# Nanobody recognition of a DUF3892 protein from Vibrio cholerae

The surface that the nanobody covered on the DUF3892 domain-containing protein of Vibrio cholerae had two parts: a largely hydrophobic helix, and a neighbouring strand region bearing lysine, arginine and asparagine. In the starting model, framework and loop side chains lay against the helix, while the third complementarity-determining region (CDR3) also reached the strands. All structures and binding effects described here were computed, and none was measured.

Target sequence: MNKPKMIATCVVRDSNNEITHIGFDNQSPTPYNVALALTISKLTNLEMFKDKNGRNRLRQEGDKSLENNLDNLPHCN

Starting nanobody: QVQLQESGGGLVQAGGSLRLSCAASGRNFRILLMGWFRQAPGKEREFVAAVDWRDDSTYNADSVKGRFTISRDNAKNTVSLQMNSLKPEDTAVYYCAANALDLGTGRDDFYWGQGTQVTVSS

A model of the two together, with the target as the first chain:
């Protein structure tokens, strides 16, 4: 199946610097938990991992960090 | 462990309406988000709509904005999807999805229903 994946291009953060939304191509920013569901369904270019507390989180493909994930993406405008 | 049960699918004429429901059941859990995905024959699963249980904010895919409305019933751990102005391209199996926290362990996971068929005829 050669369906194109949604590409994460930016993030939105709250006042605690926590990511609350992820921007995908030509779309309004997507809530983090929705982005998790999309990624579990293999629809995005992100990968899911469990952090040290057992919570499902998102990181860029190839990133092996269990902490500061998606830090290389700019803020969504 | 959380189980999701969808209902409300069926056959409808283009321009018509349907209402889907999904109920979550299990022990010692808290819903964080519930929503709907769909999969048409030969296509990948796509996001439709979701509601965040923390603040009741709703999110819709662009393809359904203005036509579909998602809502929740906190007392029943139930989400509903009101689908209006249906088009043949809305034909798909609709899957309920939930992100839920296990209150005993602090871990969360995603759960999927078995799906309910929606068929929109021209």
């Amino acid at each position: 199946m050669n369906k194109p994946k949604m590409i994460a291009t930016c993030v939105v953060r709250d006042s605690n610097n926590e990511i609350t939304h992820i921007g995908f191509d030509n779309q309004s920013p997507t809530p983090y938990n929705v982005a998790l569901a999309l990624t579990i369904s293999k629809l995005t270019n992100l990968e899911m991992f469990k952090d040290k507390n057992g919570r499902n989180r998102l990181r860029q493909e190839g990133d092996k960090s269990l902490e500061n994930n998606l830090d290389n993406l700019p803020h969504c405008n | 462990q959380v189980q999701l049960q969808e209902s409300g699918g069926g056959l409808v004429q283009a321009g018509g309406s349907l209402r889907l429901s999904c109920a979550a059941s299990g022990r010692n859990f808290r819903i964080l988000l519930m929503g709907w995905f769909r999969q048409a024959p030969g296509k990948e699963r796509e996001f439709v709509a979701a509601v965040d249980w923390r603040d009741d904010s709703t999110y819709n895919a662009d393809s359904v904005k203005g036509r579909f409305t998602i809502s929740r019933d906190n007392a029943k751990n139930t989400v509903s999807l009101q689908m209006n102005s249906l088009k043949p391209e809305d034909t798909a199996v609709y899957y309920c999805a939930a992100n839920a926290l296990d209150l005993g362990t602090g871990r969360d996971d995603f759960y999927w229903g078995q799906g309910t068929q929606v068929t929109v005829s021209s």

Residues are numbered sequentially along each chain, not by an antibody scheme. Every mutation was made in the nanobody, and each mutant was compared with the working design, the best sequence up to that point.

## CDR2 and CDR3 along the helix and strands

The first mutation changed alanine 50 to glycine in CDR2, where the alanine had only grazed target Val34. Predicted affinity rose sharply, and the mutant became the working design. Gly50 had no stable contact of its own, but the interface shifted around it. Binder Phe37 gained target Ile40, and binder Glu44 formed a salt bridge with target Lys42, while binder Phe47, Tyr59 and Phe110 parted from target Val34, Pro31 and Ala37, respectively. Removing the methyl group may have let the framework settle more favourably along the helix.

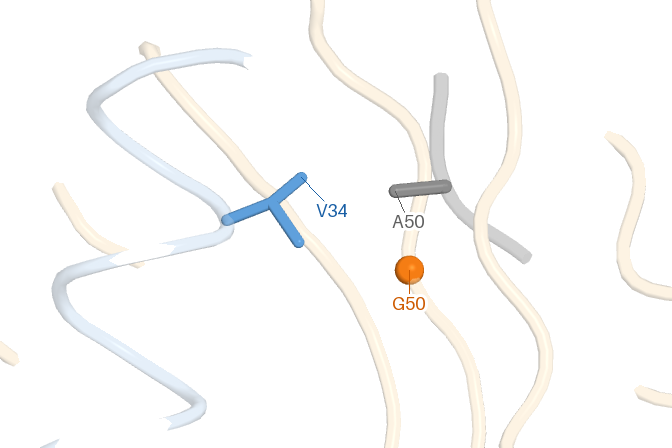
Alanine 50 to glycine beside target Val34, with the old side chain in gray, the new residue in orange and the target in blue. In every panel, a dashed line is a polar contact in that particular model; the description keeps to bonds found in a majority of the models.

In CDR3, phenylalanine 110, whose ring rested on target Leu36 and Ile40, was changed to serine. This was predicted to be severely damaging. The complex could no longer be modelled with confidence, plausibly because a small polar side chain could not cover these aliphatic residues of the helix.

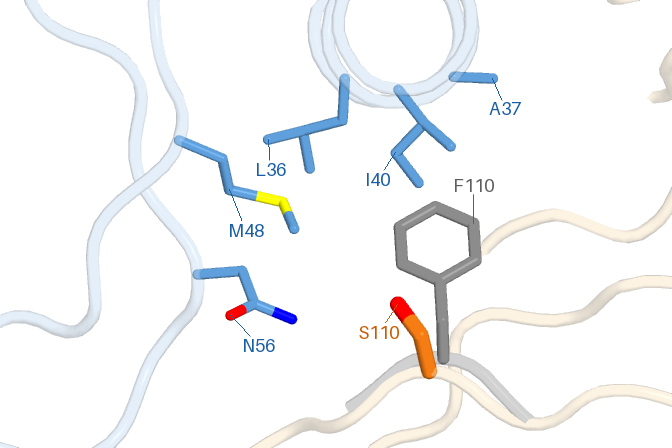
Phenylalanine 110 to serine, overlaid on the earlier pose, with target Leu36, Ala37, Ile40, Met48 and Asn56.

The next mutant converted aspartate 108 to glutamine. The aspartate lay against target Arg55 and was hydrogen-bonded to target Lys50, Gly54 and Asn56, partly through backbone atoms. The mutant was expected to be a much weaker binder, and no reliable pose emerged. Glutamine is longer and uncharged, so it probably suited neither the geometry of this network nor its basic surroundings.

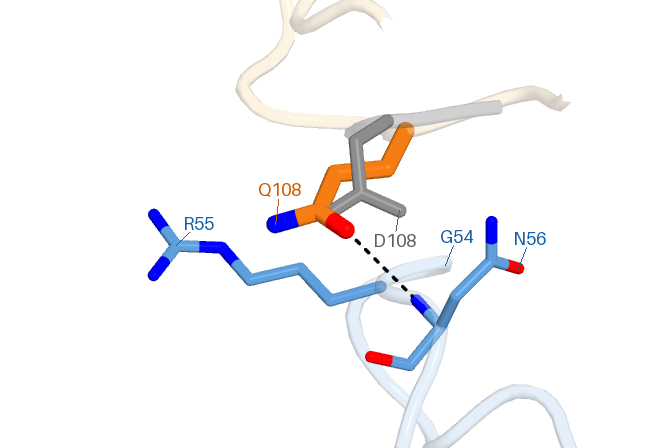
Aspartate 108 to glutamine beside target Gly54, Arg55 and Asn56.

Aspartate 52 to glycine removed a CDR2 side chain that made marginal contact with target Pro31 and Asn33. Predicted affinity fell steeply, and the placement of the nanobody became uncertain. Such light contacts did not explain the loss, although the aspartate may have helped to shape its own loop.

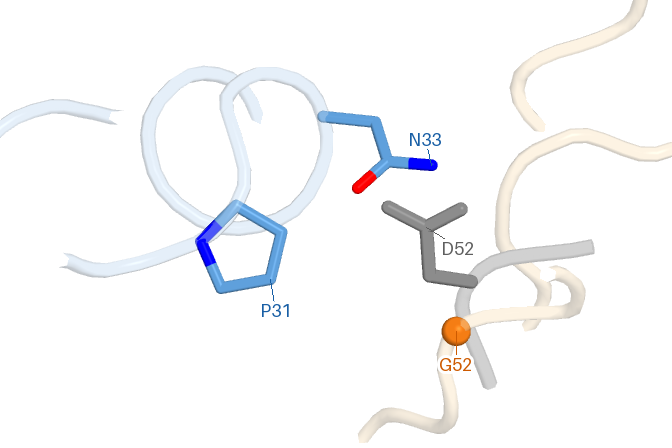
Aspartate 52 to glycine near target Pro31 and Asn33.

Glycine 106, a CDR3 residue that skirted target Asn53 and Arg55, was changed to aspartate. The mutation was predicted to be deleterious, even though Asp106 formed a salt bridge and a backbone hydrogen bond with Arg55. The cost of desolvating the carboxylate, or of giving up the backbone freedom of glycine, may have outweighed these gains.

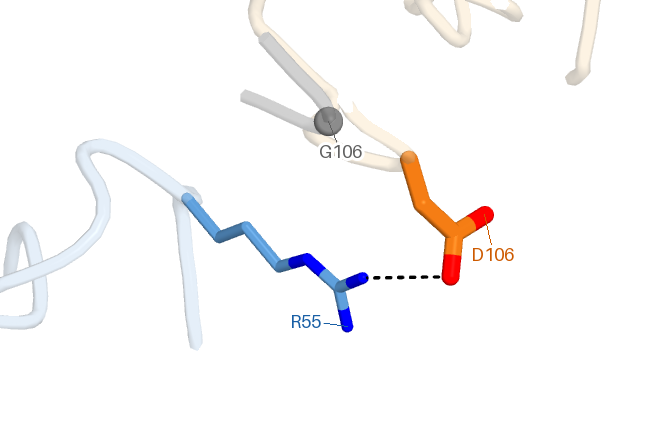
Glycine 106 to aspartate beside target Arg55.

A double mutant combined aspartate 52 to tyrosine with aspartate 109 to serine. The former residue bordered target Pro31 and Asn33, and the latter formed a salt bridge with target Lys50. Together the mutations were predicted to be highly damaging, and they left no dependable model of the complex. Added bulk in CDR2, loss of the charge pair, or both could have been responsible.

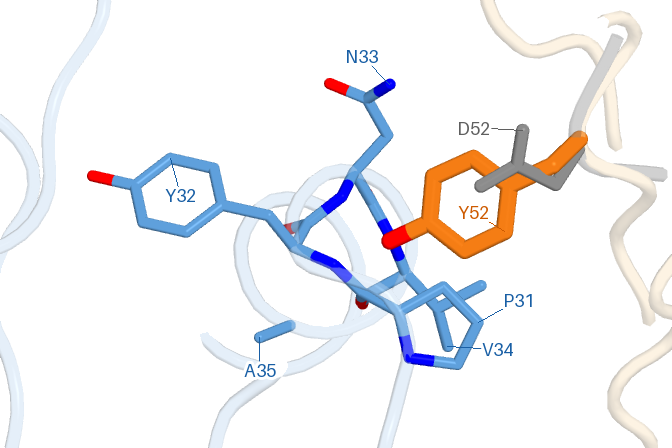
Aspartate 52 to tyrosine, overlaid on the earlier pose, with target Pro31 through Ala35.

## The region around target Asn33 and Val34

Asparagine 99 of CDR3, in loose contact with target Asn33, Leu36 and Asn56, was mutated to lysine. A large fall in predicted affinity followed. Lys99 found no lasting partner on the target, and binder Leu33 lost its contact with target Val34. A positive charge was probably a poor match for this partly hydrophobic site beside the basic strands.

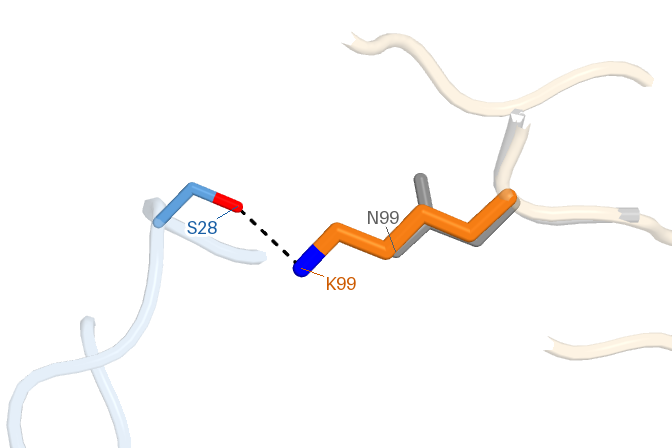
Asparagine 99 to lysine, with the earlier binder overlaid on the new pose and target Ser28 drawn.

Tyrosine 59 to asparagine was paired with glycine 106 to serine. The CDR2 tyrosine covered target Val34 and Leu38, whereas the glycine only brushed target Asn53 and Arg55. This mutant was expected to bind far more weakly, and it could not be placed reliably. Loss of aromatic cover over the helix was a plausible cause, but its effect could not be separated from that of the serine.

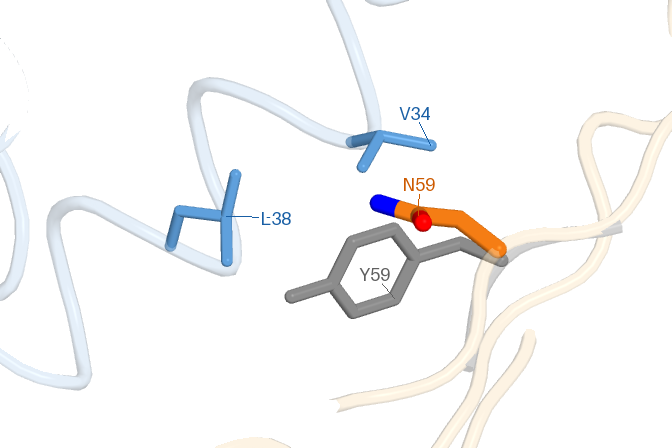
Tyrosine 59 to asparagine, overlaid on the earlier pose, with target Val34 and Leu38.

Aspartate 52 to serine put a small polar residue at the position bordering target Pro31 and Asn33. It was predicted to be strongly deleterious, again without a well-defined pose. Since neither glycine nor serine could stand in for aspartate, the carboxylate itself may have mattered, for reasons the target contacts did not reveal.

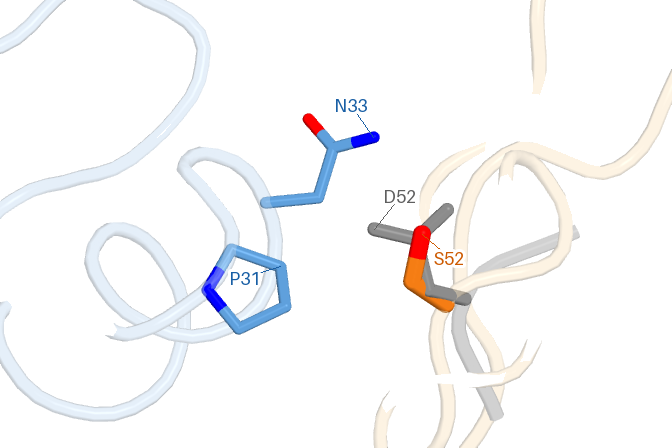
Aspartate 52 to serine near target Pro31 and Asn33.

Arginine 54 to isoleucine was introduced together with asparagine 99 to phenylalanine. The CDR2 arginine had scarcely reached target Thr20, and the asparagine sat loosely by target Asn33, Leu36 and Asn56. The pair was predicted to be advantageous, and both mutations joined Gly50 in the working design. Phe99 packed against the residues that asparagine had only approached, while Ile54 made slight contact with Asn33. Binder Asp108 also gained a backbone hydrogen bond to target Asn56, and binder Phe110 recovered target Ala37. The ring probably filled space between helix and strand, although neither mutation was tested alone and the benefit could not be assigned to one.

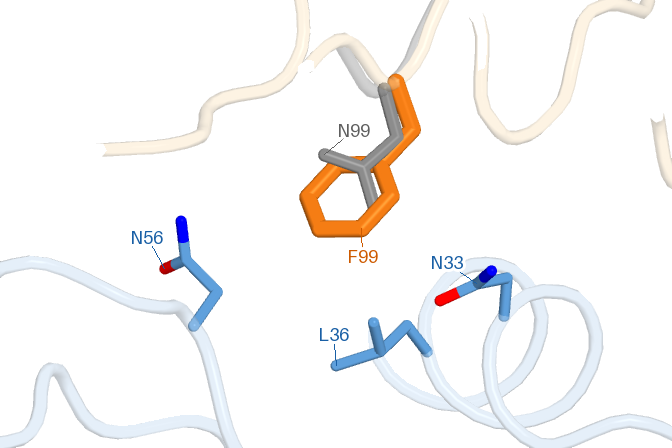
Asparagine 99 to phenylalanine among target Asn33, Leu36 and Asn56.

## The basic strands and the adjoining helix face

The next mutant carried aspartate 108 to tyrosine and aspartate 109 to arginine. In the working design, Asp108 now had a salt bridge to target Arg55 alongside its hydrogen bonds to the strands, and Asp109 paired with target Lys50. Predicted affinity fell markedly. The nanobody adopted a different pose, with Tyr108 against target Pro4 and Arg109 lacking a consistent partner. Exchanging the acidic pair for a bulky ring and a positive charge presumably removed the complementarity to the basic strands.

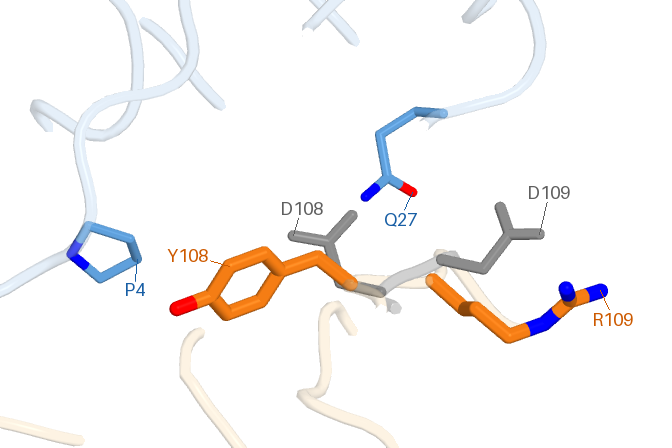
Aspartate 108 to tyrosine and aspartate 109 to arginine, with the earlier binder overlaid on the new pose and target Pro4 and Gln27 drawn.

Tyrosine 59 to valine and glycine 106 to glutamine altered, respectively, the ring lying on target Val34 and Leu38 and the residue at the fringe of target Asn53 and Arg55. The result was expected to be a weaker binder. Val59 kept Val34 but no longer reached Leu38, and Gln106 hydrogen-bonded to Arg55 through both backbone and side chain. Reduced cover of the helix, loss of the glycine, or both may have cost more than the new bonds returned.

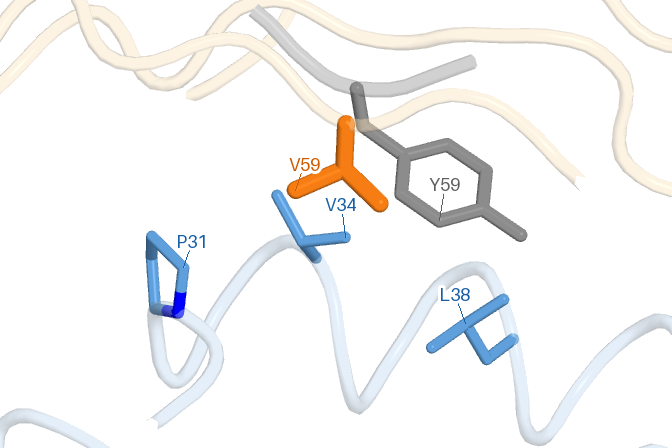
Tyrosine 59 to valine near target Pro31, Val34 and Leu38.

Aspartate 108 to glutamine was then repeated in the background containing Ile54 and Phe99, where the aspartate engaged target Lys50, Gly54, Arg55 and Asn56. Once more it was predicted to be very damaging, and no trustworthy pose was obtained. The added packing at position 99 apparently could not compensate for losing the short, charged side chain.

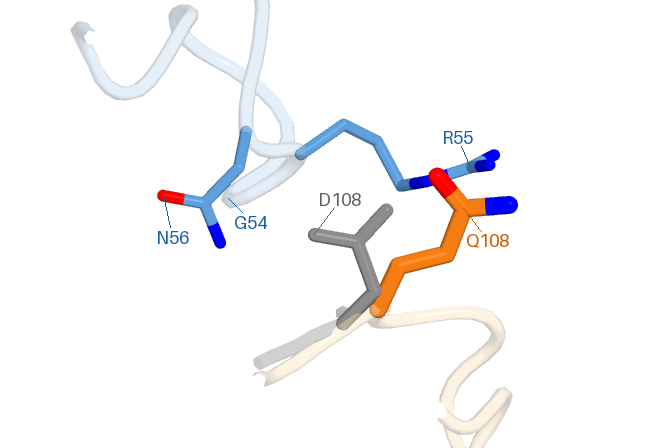
Aspartate 108 to glutamine, overlaid on the earlier pose, with target Gly54, Arg55 and Asn56.

Phenylalanine 99 to lysine replaced the ring seated against target Asn33, Leu36 and Asn56. Predicted affinity fell. This time the lysine lay along Asn33 and Leu36 and hydrogen-bonded to Asn33, but the contact with Asn56 was gone. Binder Gly106 gained a backbone hydrogen bond to target Arg55, whereas binder Asp108 lost its salt bridge to that residue and binder Phe110 lost target Ala37. Both lysine mutants thus suggested that a flexible cation suited this site poorly, even when it found contacts.

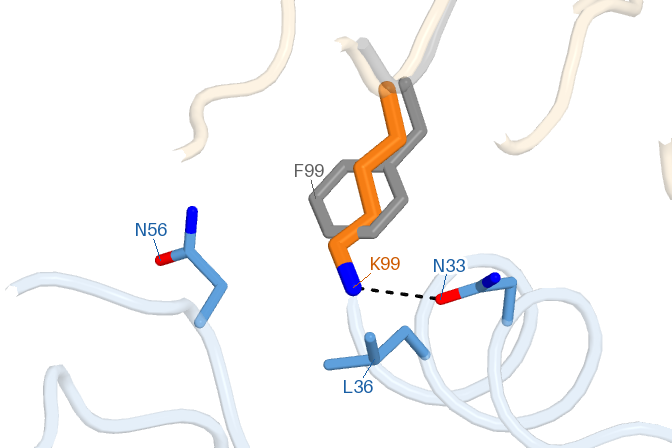
Phenylalanine 99 to lysine among target Asn33, Leu36 and Asn56.

Leucine 32 to asparagine, at a CDR1 position just touching target Asn33, was combined with phenylalanine 110 to methionine, where the ring spanned target Leu36, Ala37 and Ile40. The combination was predicted to be highly deleterious, and the binding mode was unresolved. Methionine may have been a poor substitute for a flat, rigid ring, though the CDR1 mutation could also have contributed.

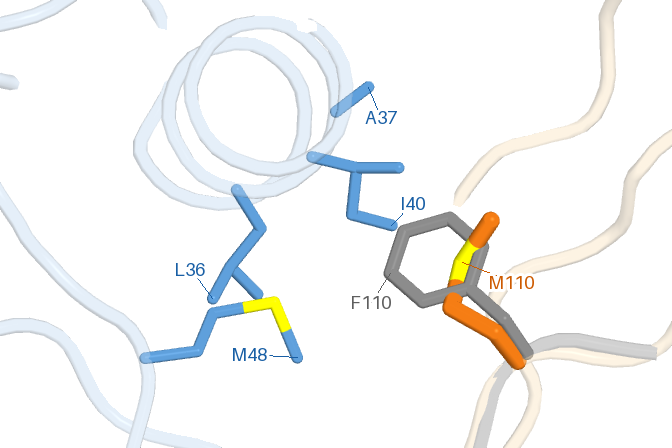
Phenylalanine 110 to methionine, overlaid on the earlier pose, with target Leu36, Ala37, Ile40 and Met48.

Aspartate 52 to phenylalanine was made alongside aspartate 108 to asparagine. Asp52 lay at the edge of target Pro31 and Asn33, and Asp108 held its polar network with target Lys50, Gly54, Arg55 and Asn56. Predicted affinity dropped greatly, with no convincing pose. Asparagine keeps roughly the size of aspartate without its charge, so the result was consistent with a need for charge at position 108. It did not establish that need, because other mutations of Asp52 had been predicted to be very damaging on their own.

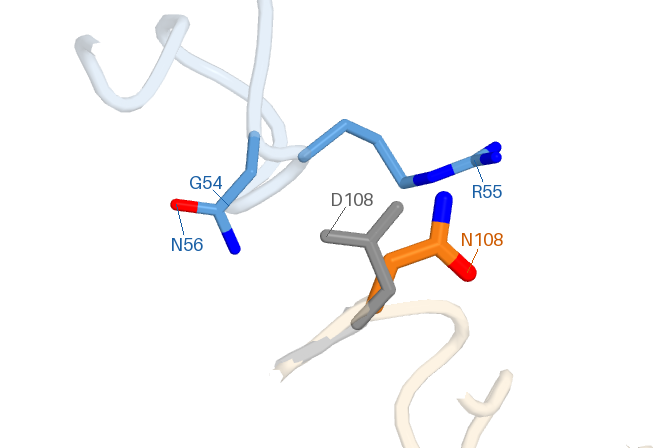
Aspartate 108 to asparagine, overlaid on the earlier pose, with target Gly54, Arg55 and Asn56.

## The interface as a whole

The best design carried alanine 50 to glycine, arginine 54 to isoleucine and asparagine 99 to phenylalanine. It was expected to be a much stronger binder than the starting nanobody, and its interface was modelled with confidence.

Final nanobody: QVQLQESGGGLVQAGGSLRLSCAASGRNFRILLMGWFRQAPGKEREFVAGVDWIDDSTYNADSVKGRFTISRDNAKNTVSLQMNSLKPEDTAVYYCAAFALDLGTGRDDFYWGQGTQVTVSS

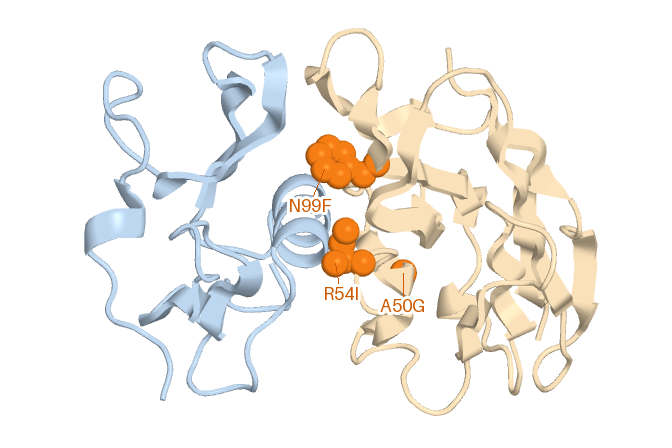
The final complex, with the target in pale blue, the nanobody in pale orange and the side chains that differ from the start as orange spheres.

Along the target helix, the predictions favoured broad hydrophobic and aromatic cover. Binder Phe110 lay over target Leu36, Ala37 and Ile40, binder Tyr59 over target Val34 and Leu38, and binder Phe99 between target Asn33, Leu36 and Asn56. Binder Leu33, Phe37, Phe47 and Trp112 completed this surface, and binder Glu44 paired with target Lys42, although none of these was varied. Glycine was preferred to alanine at binder position 50, while Ile54 was supported only in combination with Phe99.

At the strands, the predictions favoured an acidic CDR3, above all Asp108 against target Arg55 and Asn56. Binder Asp109 paired with target Lys50, but was only ever changed alongside another residue. The models also favoured keeping binder Asp52 and Gly106 despite their sparse contacts. They argued against lysine at position 99, smaller or polar replacements for the rings on the helix, removal of the CDR3 carboxylates, and trading Gly106 for additional polar bonds to the target.